The target is integration host factor subunit alpha from Undibacterium.

Target sequence: MTKHDIVERIYSKYQGDLTRNVVKDIVSFVFDEIVREMVEDGEAKISRFGTFKLAERNAKQARNPRTGEPVMIEDRRVPKFKPSRYLQNKVNNLPVDDIKEEDD

Starting binder: MTEEEREERRRRFRRVFKFSKAVAKKILEDYEEDEEDNEDVKEIKRELRAYIKMADESFEGGNFEPASEFLFAFLLLVLLVVLLQ

The two are predicted to dock like this:
């Protein structure tokens, strides 16, 4: 399921007086805010889902997969996702009833 | 962030708040009160009611401050409903 599919399902069922483009902007805004918080705060925590974080990656030597030649990968920030305990249990059909929102 | 950017972000939050609350209420109307529904439907109803309460409490007092937690709760609500439909 893509972001477009989510917008279409919402629009077809729950649009009210909003246009498809406005619904698209609303959905996109949520994802824009995740990115903004990662950039500005270093992380975006979504309760009962997980934490999106930016991690530092130091420059290192790697290999060009086409030629095998050494290549330096420069310092950069890498997005990472750490699933919440709730999410991990839910996808494994494990109990979630004792996981409080404030603890996860 | 410039003052223009803050006002635009606040405007987008307000639009999302109105829409997301309306969506949550509409979904509750579509799910009739039925304690014999499966556990997934019962959980959806609980989450919808909690979301509406959180949204009302967050905007109480007329001093709306954008909070990304509102958008993230809305994301989870939408994903829950869309994927279970």
């Amino acid at each position: 399921m893509t972001k477009h599919d989510i917008v279409e399902r919402i629009y077809s069922k729950y649009q009210g007086d909003l246009t498809r483009n406005v619904v698209k902007d609303i959905v996109s805004f949520v994802f824009d805010e995740i990115v903004r918080e990662m950039v500005e705060d270093g992380e975006a925590k979504i309760s009962r889902f997980g934490t999106f974080k930016l991690a530092e990656r130091n420059a290192k030597q790697a290999r060009n997969p086409r030629t095998g030649e050494p290549v330096m990968i420069e310092d950069r920030r890498v997005p990472k996702f750490k699933p919440s305990r709730y999410l991990q249990n839910k996808v494994n059909n494990l109990p979630v009833d004792d996981i409080k929102e404030e603890d996860d | 962030m410039t003052e223009e950017e803050r006002e635009e972000r606040r405007r987008r939050f307000r639009r999302v708040f109105k829409f997301s609350k309306a969506v949550a209420k509409k979904i509750l109307e579509d799910y009739e009160e039925d304690e014999e529904d499966n556990e997934d439907v019962k959980e959806i109803k609980r989450e919808l009611r909690a979301y509406i309460k959180m949204a009302d409490e967050s905007f109480e007092g007329g001093n709306f401050e954008p909070a990304s937690e509102f958008l993230f709760a809305f994301l989870l609500l939408v994903l829950l409903v869309v994927l279970l439909q």

All structures and binding outcomes described here are computed by a model; none comes from a measurement.

## L80R

Binder L80, in helix 3, makes no steady contact with the target. What does L80R do?

Predicted binding is stronger, and this variant becomes the incumbent. R80 has no steady partner either, but the pose shifts: binder R9 now packs against target R36 and binder V16 against target D25, while binder F19 trades target I10 for V22. Any benefit appears indirect, and the contacts do not settle its cause.

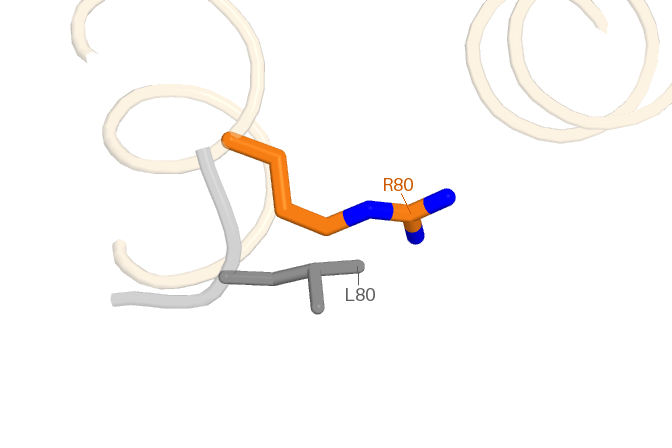
L80R, with the old side chain gray and the new one orange; target residues, blue in these close-ups, are too distant to be drawn here. Dashes in these pictures mark polar contacts in a single prediction; the discussion ignores those that don't recur across predictions.

## L79R

The neighboring binder residue, L79, rests against target I6. How does L79R fare?

It brings a predicted loss and is dropped. R79 lies against target M1 instead of I6, and binder L75 and V82 lose their contacts with target F31 and I10, respectively. A charged side chain probably fits poorly at this hydrophobic patch.

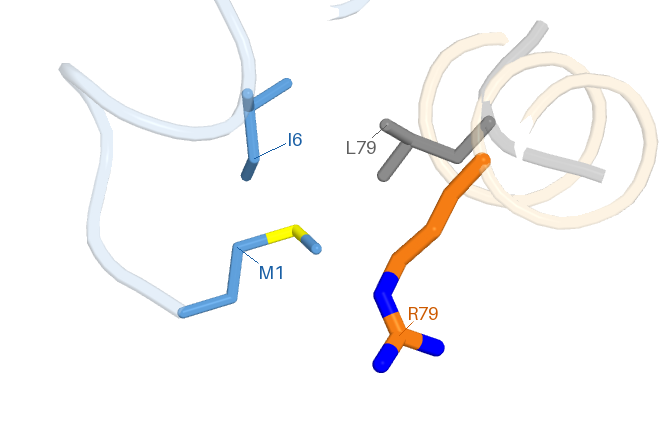
L79R, with target M1 and I6.

## R12T

In helix 1, binder R12 forms salt bridges with target D25 and D32 and lies against F29. What follows from R12T?

Predicted binding is weaker, so R12 stays. The variant cannot be placed on the target with confidence. Threonine is short, uncharged and less favorable in a helix, any of which could contribute.

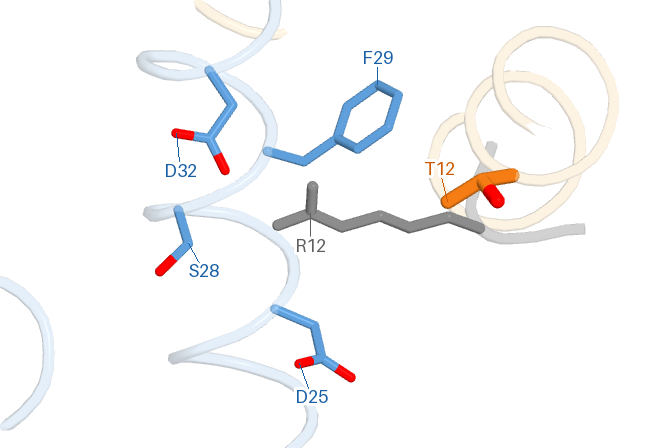
R12T, with target D25, S28, F29 and D32.

## R9Q

Binder R9, also in helix 1, pairs with target E33 and packs against R36 despite their like charges. Does R9Q help or hurt?

The edit is expected to hurt and is set aside. No reliable pose emerges. Glutamine removes the repulsion from R36, but it also gives up the salt bridge and offers less packing surface, which may cost more.

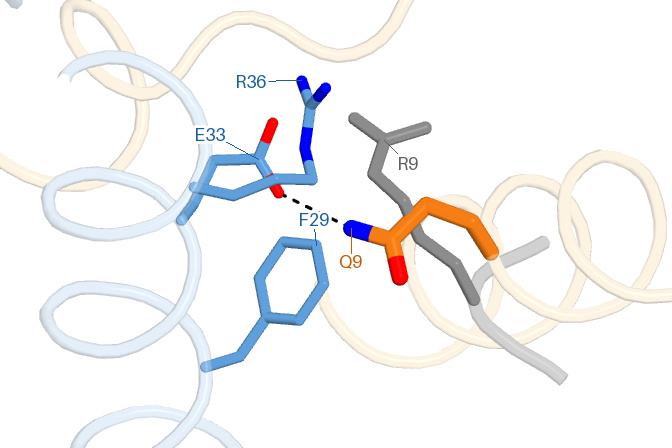
R9Q, with target F29, E33 and R36.

## R9P

With binder R9 still lying against target E33 and R36, what is the effect of R9P?

It is predicted to be severely damaging, and the incumbent stands. The pose is again uncertain. Proline lacks a backbone NH and tends to break helices, so it likely disturbs helix 1 as well as removing arginine's contacts.

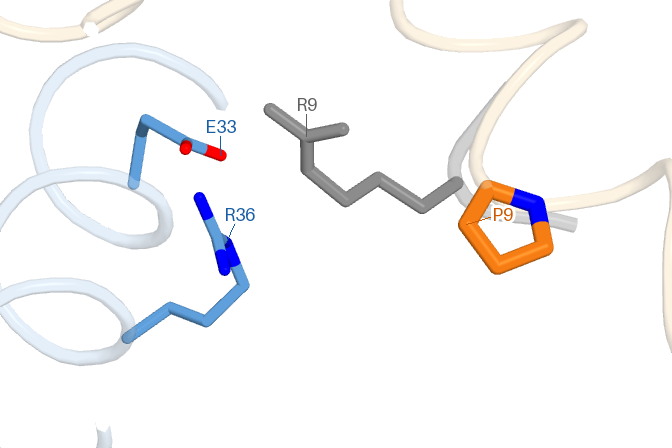
R9P, with target E33 and R36.

## L75K

From helix 3, binder L75 packs against target V30 and F31. What happens with L75K?

A large predicted loss rules it out. The model finds no convincing arrangement for the complex. Lysine would probably have to bury its charge among nonpolar side chains, shedding water at considerable cost.

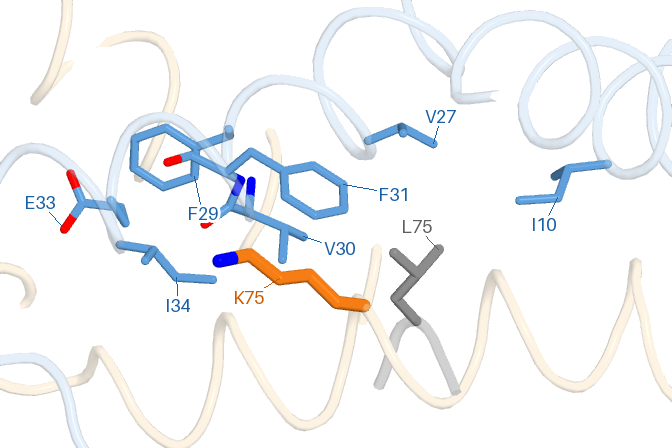
L75K laid onto the earlier design's pose, with target I10, V27, F29, V30, F31, E33 and I34.

## L71I

Binder L71, a turn away in helix 3, touches target F29, V30 and E33. How does its isomer compare in L71I?

The variant is inferior by the score, and leucine stays. I71 keeps F29 and V30 but loses E33. The pose moves, and although binder E47 gains a salt bridge with target R48, binder S68 loses its contacts with target E33, I34 and E37. Branching next to the backbone may change how the helix seats, suggesting that shape matters here alongside hydrophobicity.

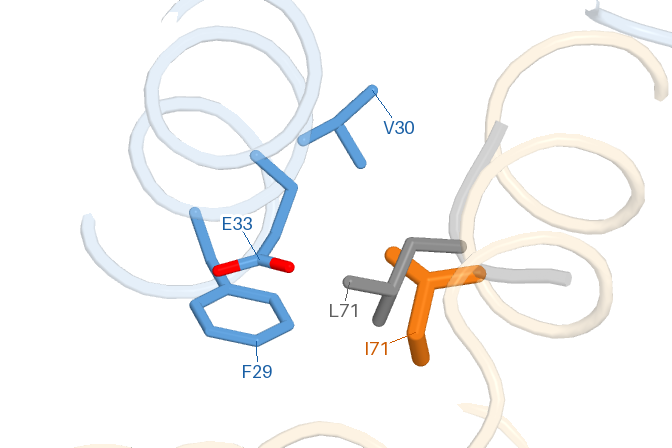
L71I, with target F29, V30 and E33.

## R12V

Binder R12 bridges to target D25 and D32 while touching F29. What does the nonpolar side chain of R12V do there?

Predicted binding weakens, and the edit is discarded. V12 still touches F29, but both salt bridges go, as do the contacts of binder V16 with target D25 and binder L71 with target V30. Taken with threonine, this suggests that short, beta-branched residues suit the position poorly, though it does not establish a need for positive charge.

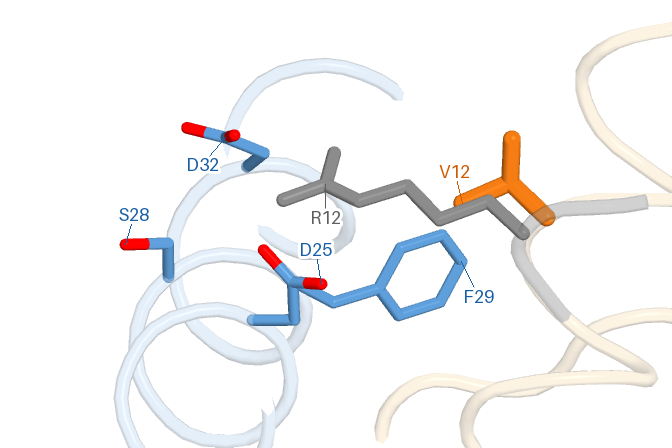
R12V, with target D25, S28, F29 and D32.

## L71R

Binder L71 meets both nonpolar target residues, F29 and V30, and the acidic E33. What comes of L71R?

Predicted binding is much weaker, leaving the incumbent in place. No dependable pose is found. Arginine could in principle pair with E33, but crowding a long, charged side chain against F29 and V30 likely outweighs that opportunity.

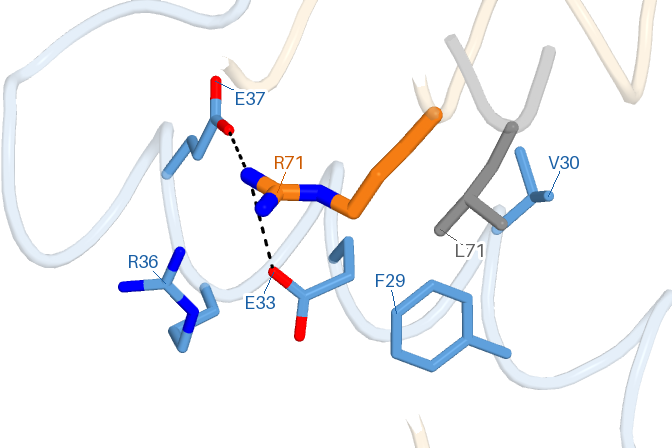
L71R, with target F29, V30, E33, R36 and E37.

## L75F

Binder L75 sits against target V30 and F31. How does the aromatic ring of L75F fare?

It gives a predicted gain and joins L80R in the incumbent. F75 keeps both contacts and extends to target I6 and V27. Elsewhere, binder E43 gains a salt bridge with target R48. The ring probably fills a hydrophobic pocket more completely than leucine, which also fits the poor result with lysine.

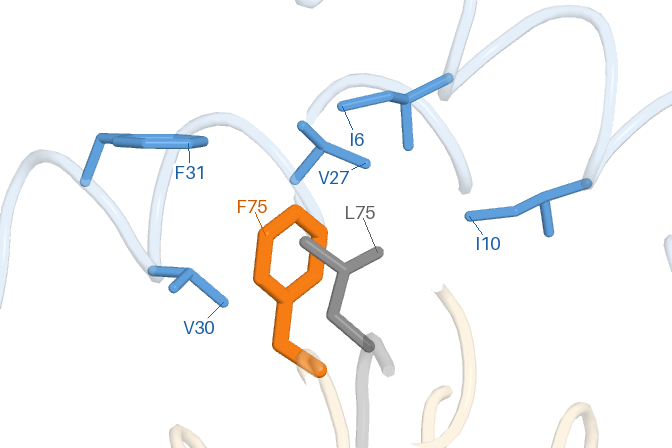
L75F, with target I6, I10, V27, V30 and F31.

## A22R

Binder A22, in helix 1, has no steady target partner. What does A22R change?

The edit is predicted to be advantageous and is carried forward. R22 forms a salt bridge with D17, in a target loop. Its length plausibly lets it reach a surface beyond alanine's range without displacing other contacts.

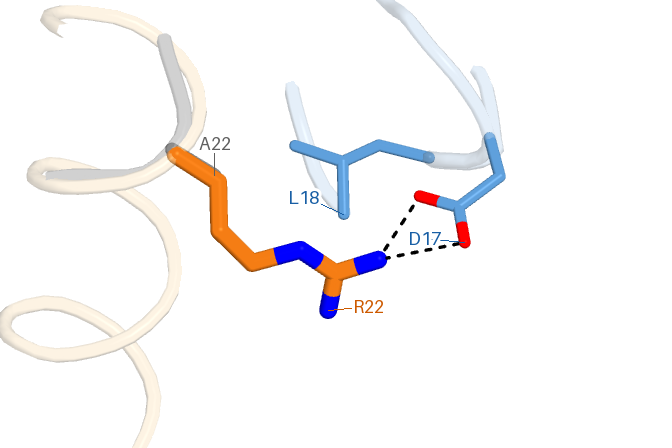
A22R, with target D17 and L18.

## S68A

Binder S68, in helix 3, hydrogen-bonds to target E33 and E37. What is the effect of removing its hydroxyl with S68A?

The predicted loss is large, so serine remains. A68 packs against E33 and I34 and makes a backbone hydrogen bond with E37, but its side chain can donate none. Binder R22 also exchanges its salt bridge with target D17 for a backbone contact. The hydroxyl likely supplies a polar partner that this acidic patch needs.

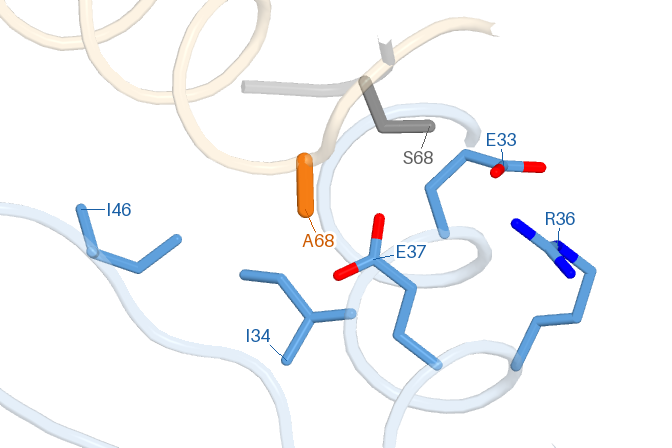
S68A, with target E33, I34, R36, E37 and I46.

## R12Y/L71F/L76V

Binder R12 engages target D25, D32 and F29; binder L71 now touches target F29; and binder L76, in helix 3, packs against target strand residues I46 and F49. How does R12Y/L71F/L76V perform?

The combination is expected to hurt badly and is not kept. Its placement on the target is unresolved. The new rings might crowd each other around F29, and valine might fall short of the strand residues, but no single edit can be blamed.

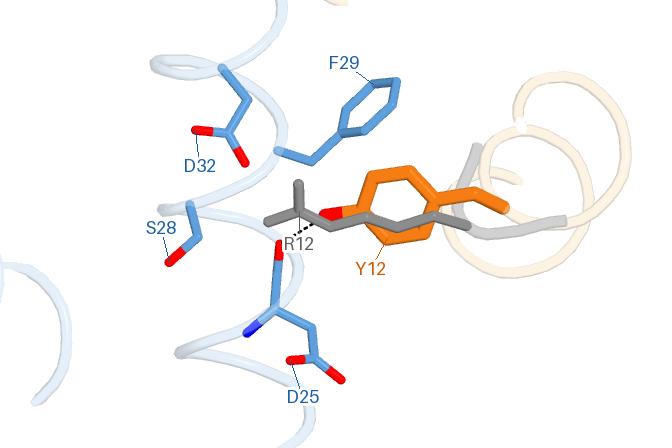
R12Y, with target D25, S28, F29 and D32.

## K26R

Binder K26, in helix 1, lies against target Y14. Does K26R make a difference?

Predicted binding is about the same, and the incumbent keeps lysine. R26 holds the Y14 contact and also touches target G16. Either long, basic side chain seems able to lie along the ring, with the extra contact adding little.

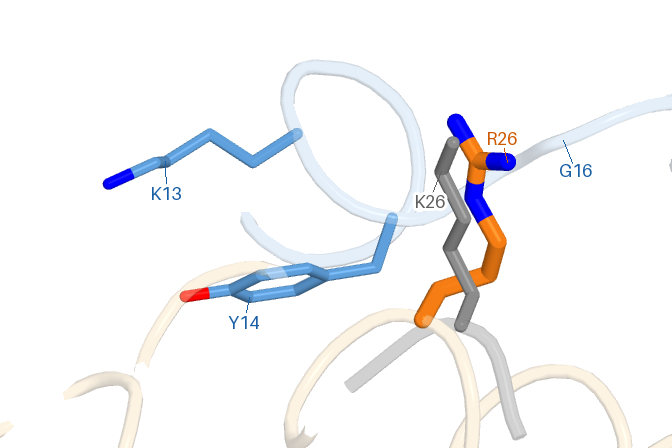
K26R, with target K13, Y14 and G16.

## R9W/R12E/V23L

In helix 1, binder R9 contacts target E33 and R36, binder R12 contacts target D25, D32 and F29, and binder V23 only grazes target I10, Y14, L18 and I26. What does R9W/R12E/V23L do?

Predicted binding is stronger, and all three edits enter the incumbent. W9 packs against F29, E33 and R36 and hydrogen-bonds to E33, while L23 settles against I10, Y14 and L18. E12 retains F29 but loses the salt bridges and puts a like charge near D25, which now pairs with binder R15.

Tryptophan may offer the broad surface that glutamine and proline lacked, and leucine the reach that valine lacked. Because the edits arrive together, none can be credited alone, and E12 could be a cost the others cover.

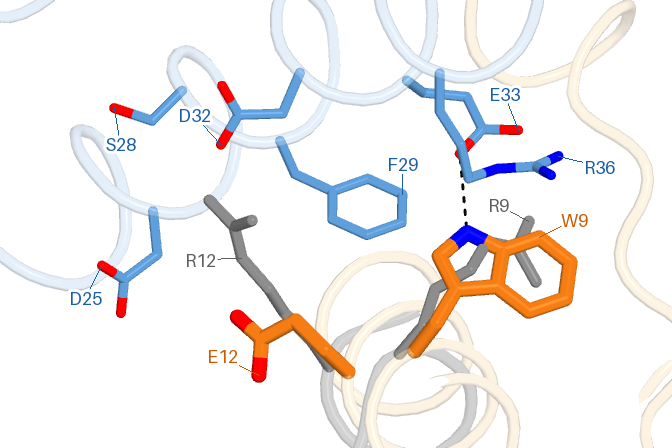
R9W and R12E, with target D25, S28, F29, D32, E33 and R36.

## F19K

Binder F19, in helix 1, packs against target L18, V22 and I26. What results from F19K?

The edit is predicted to be tolerated, with no clear gain, so F19 stays. K19 keeps V22 and I26, loses L18 and forms a salt bridge with D25, while binder R15 loses its own bridge to that residue. The gains and losses may simply cancel, with lysine's carbon chain preserving some of the packing.

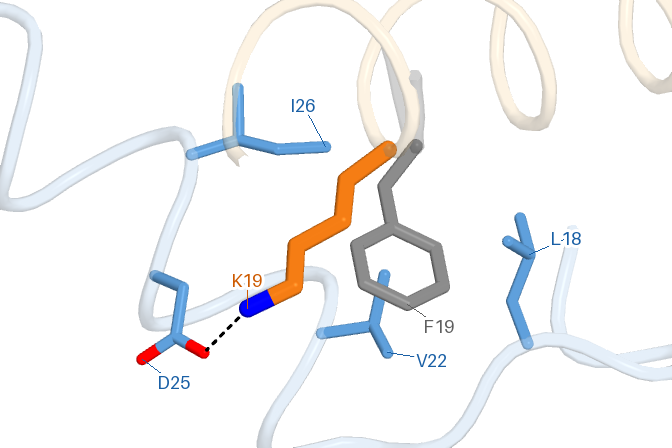
F19K, with target L18, V22, D25 and I26.

## What the target favors

The best design carries R9W/R12E/A22R/V23L/L75F/L80R. Its predicted binding is far stronger than that of the start, and its interface is modelled with confidence.

Final binder: MTEEEREEWRREFRRVFKFSKRLAKKILEDYEEDEEDNEDVKEIKRELRAYIKMADESFEGGNFEPASEFLFAFFLLVLRVVLLQ

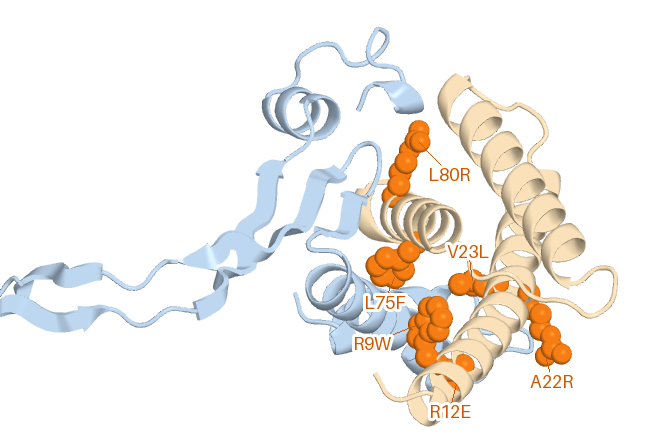
The whole final complex, with the target pale blue, the binder pale orange and side chains that differ from the start as orange spheres.

The predictions favor a hydrophobic center supplied by binder helix 3: phenylalanine at 75 against target I6, V27, V30 and F31, leucine at 71 against F29 and V30, and leucine at 79 against I6. Binder F72 and L76 extend this surface to target I46 and F49, though neither is tested alone. Beside them, serine at 68 provides a hydrogen bond to target E37. Away from direct contact, arginine is favored over leucine at binder 80.

Along binder helix 1, the predictions favor W9 against target F29, E33 and R36 and L23 against I10, Y14 and L18, with both supported only in combination with E12. Arginine is favored at 22 near the target's D17 and L18, although in the final model it packs against L18 and the salt bridge is not retained. Positions 19 and 26 are more permissive, accepting lysine and arginine, respectively.

The changes to avoid, by these predictions, are positive charge at binder 71, 75 or 79, isoleucine at 71, short beta-branched residues at 12, glutamine or especially proline at 9, and loss of the hydroxyl at 68.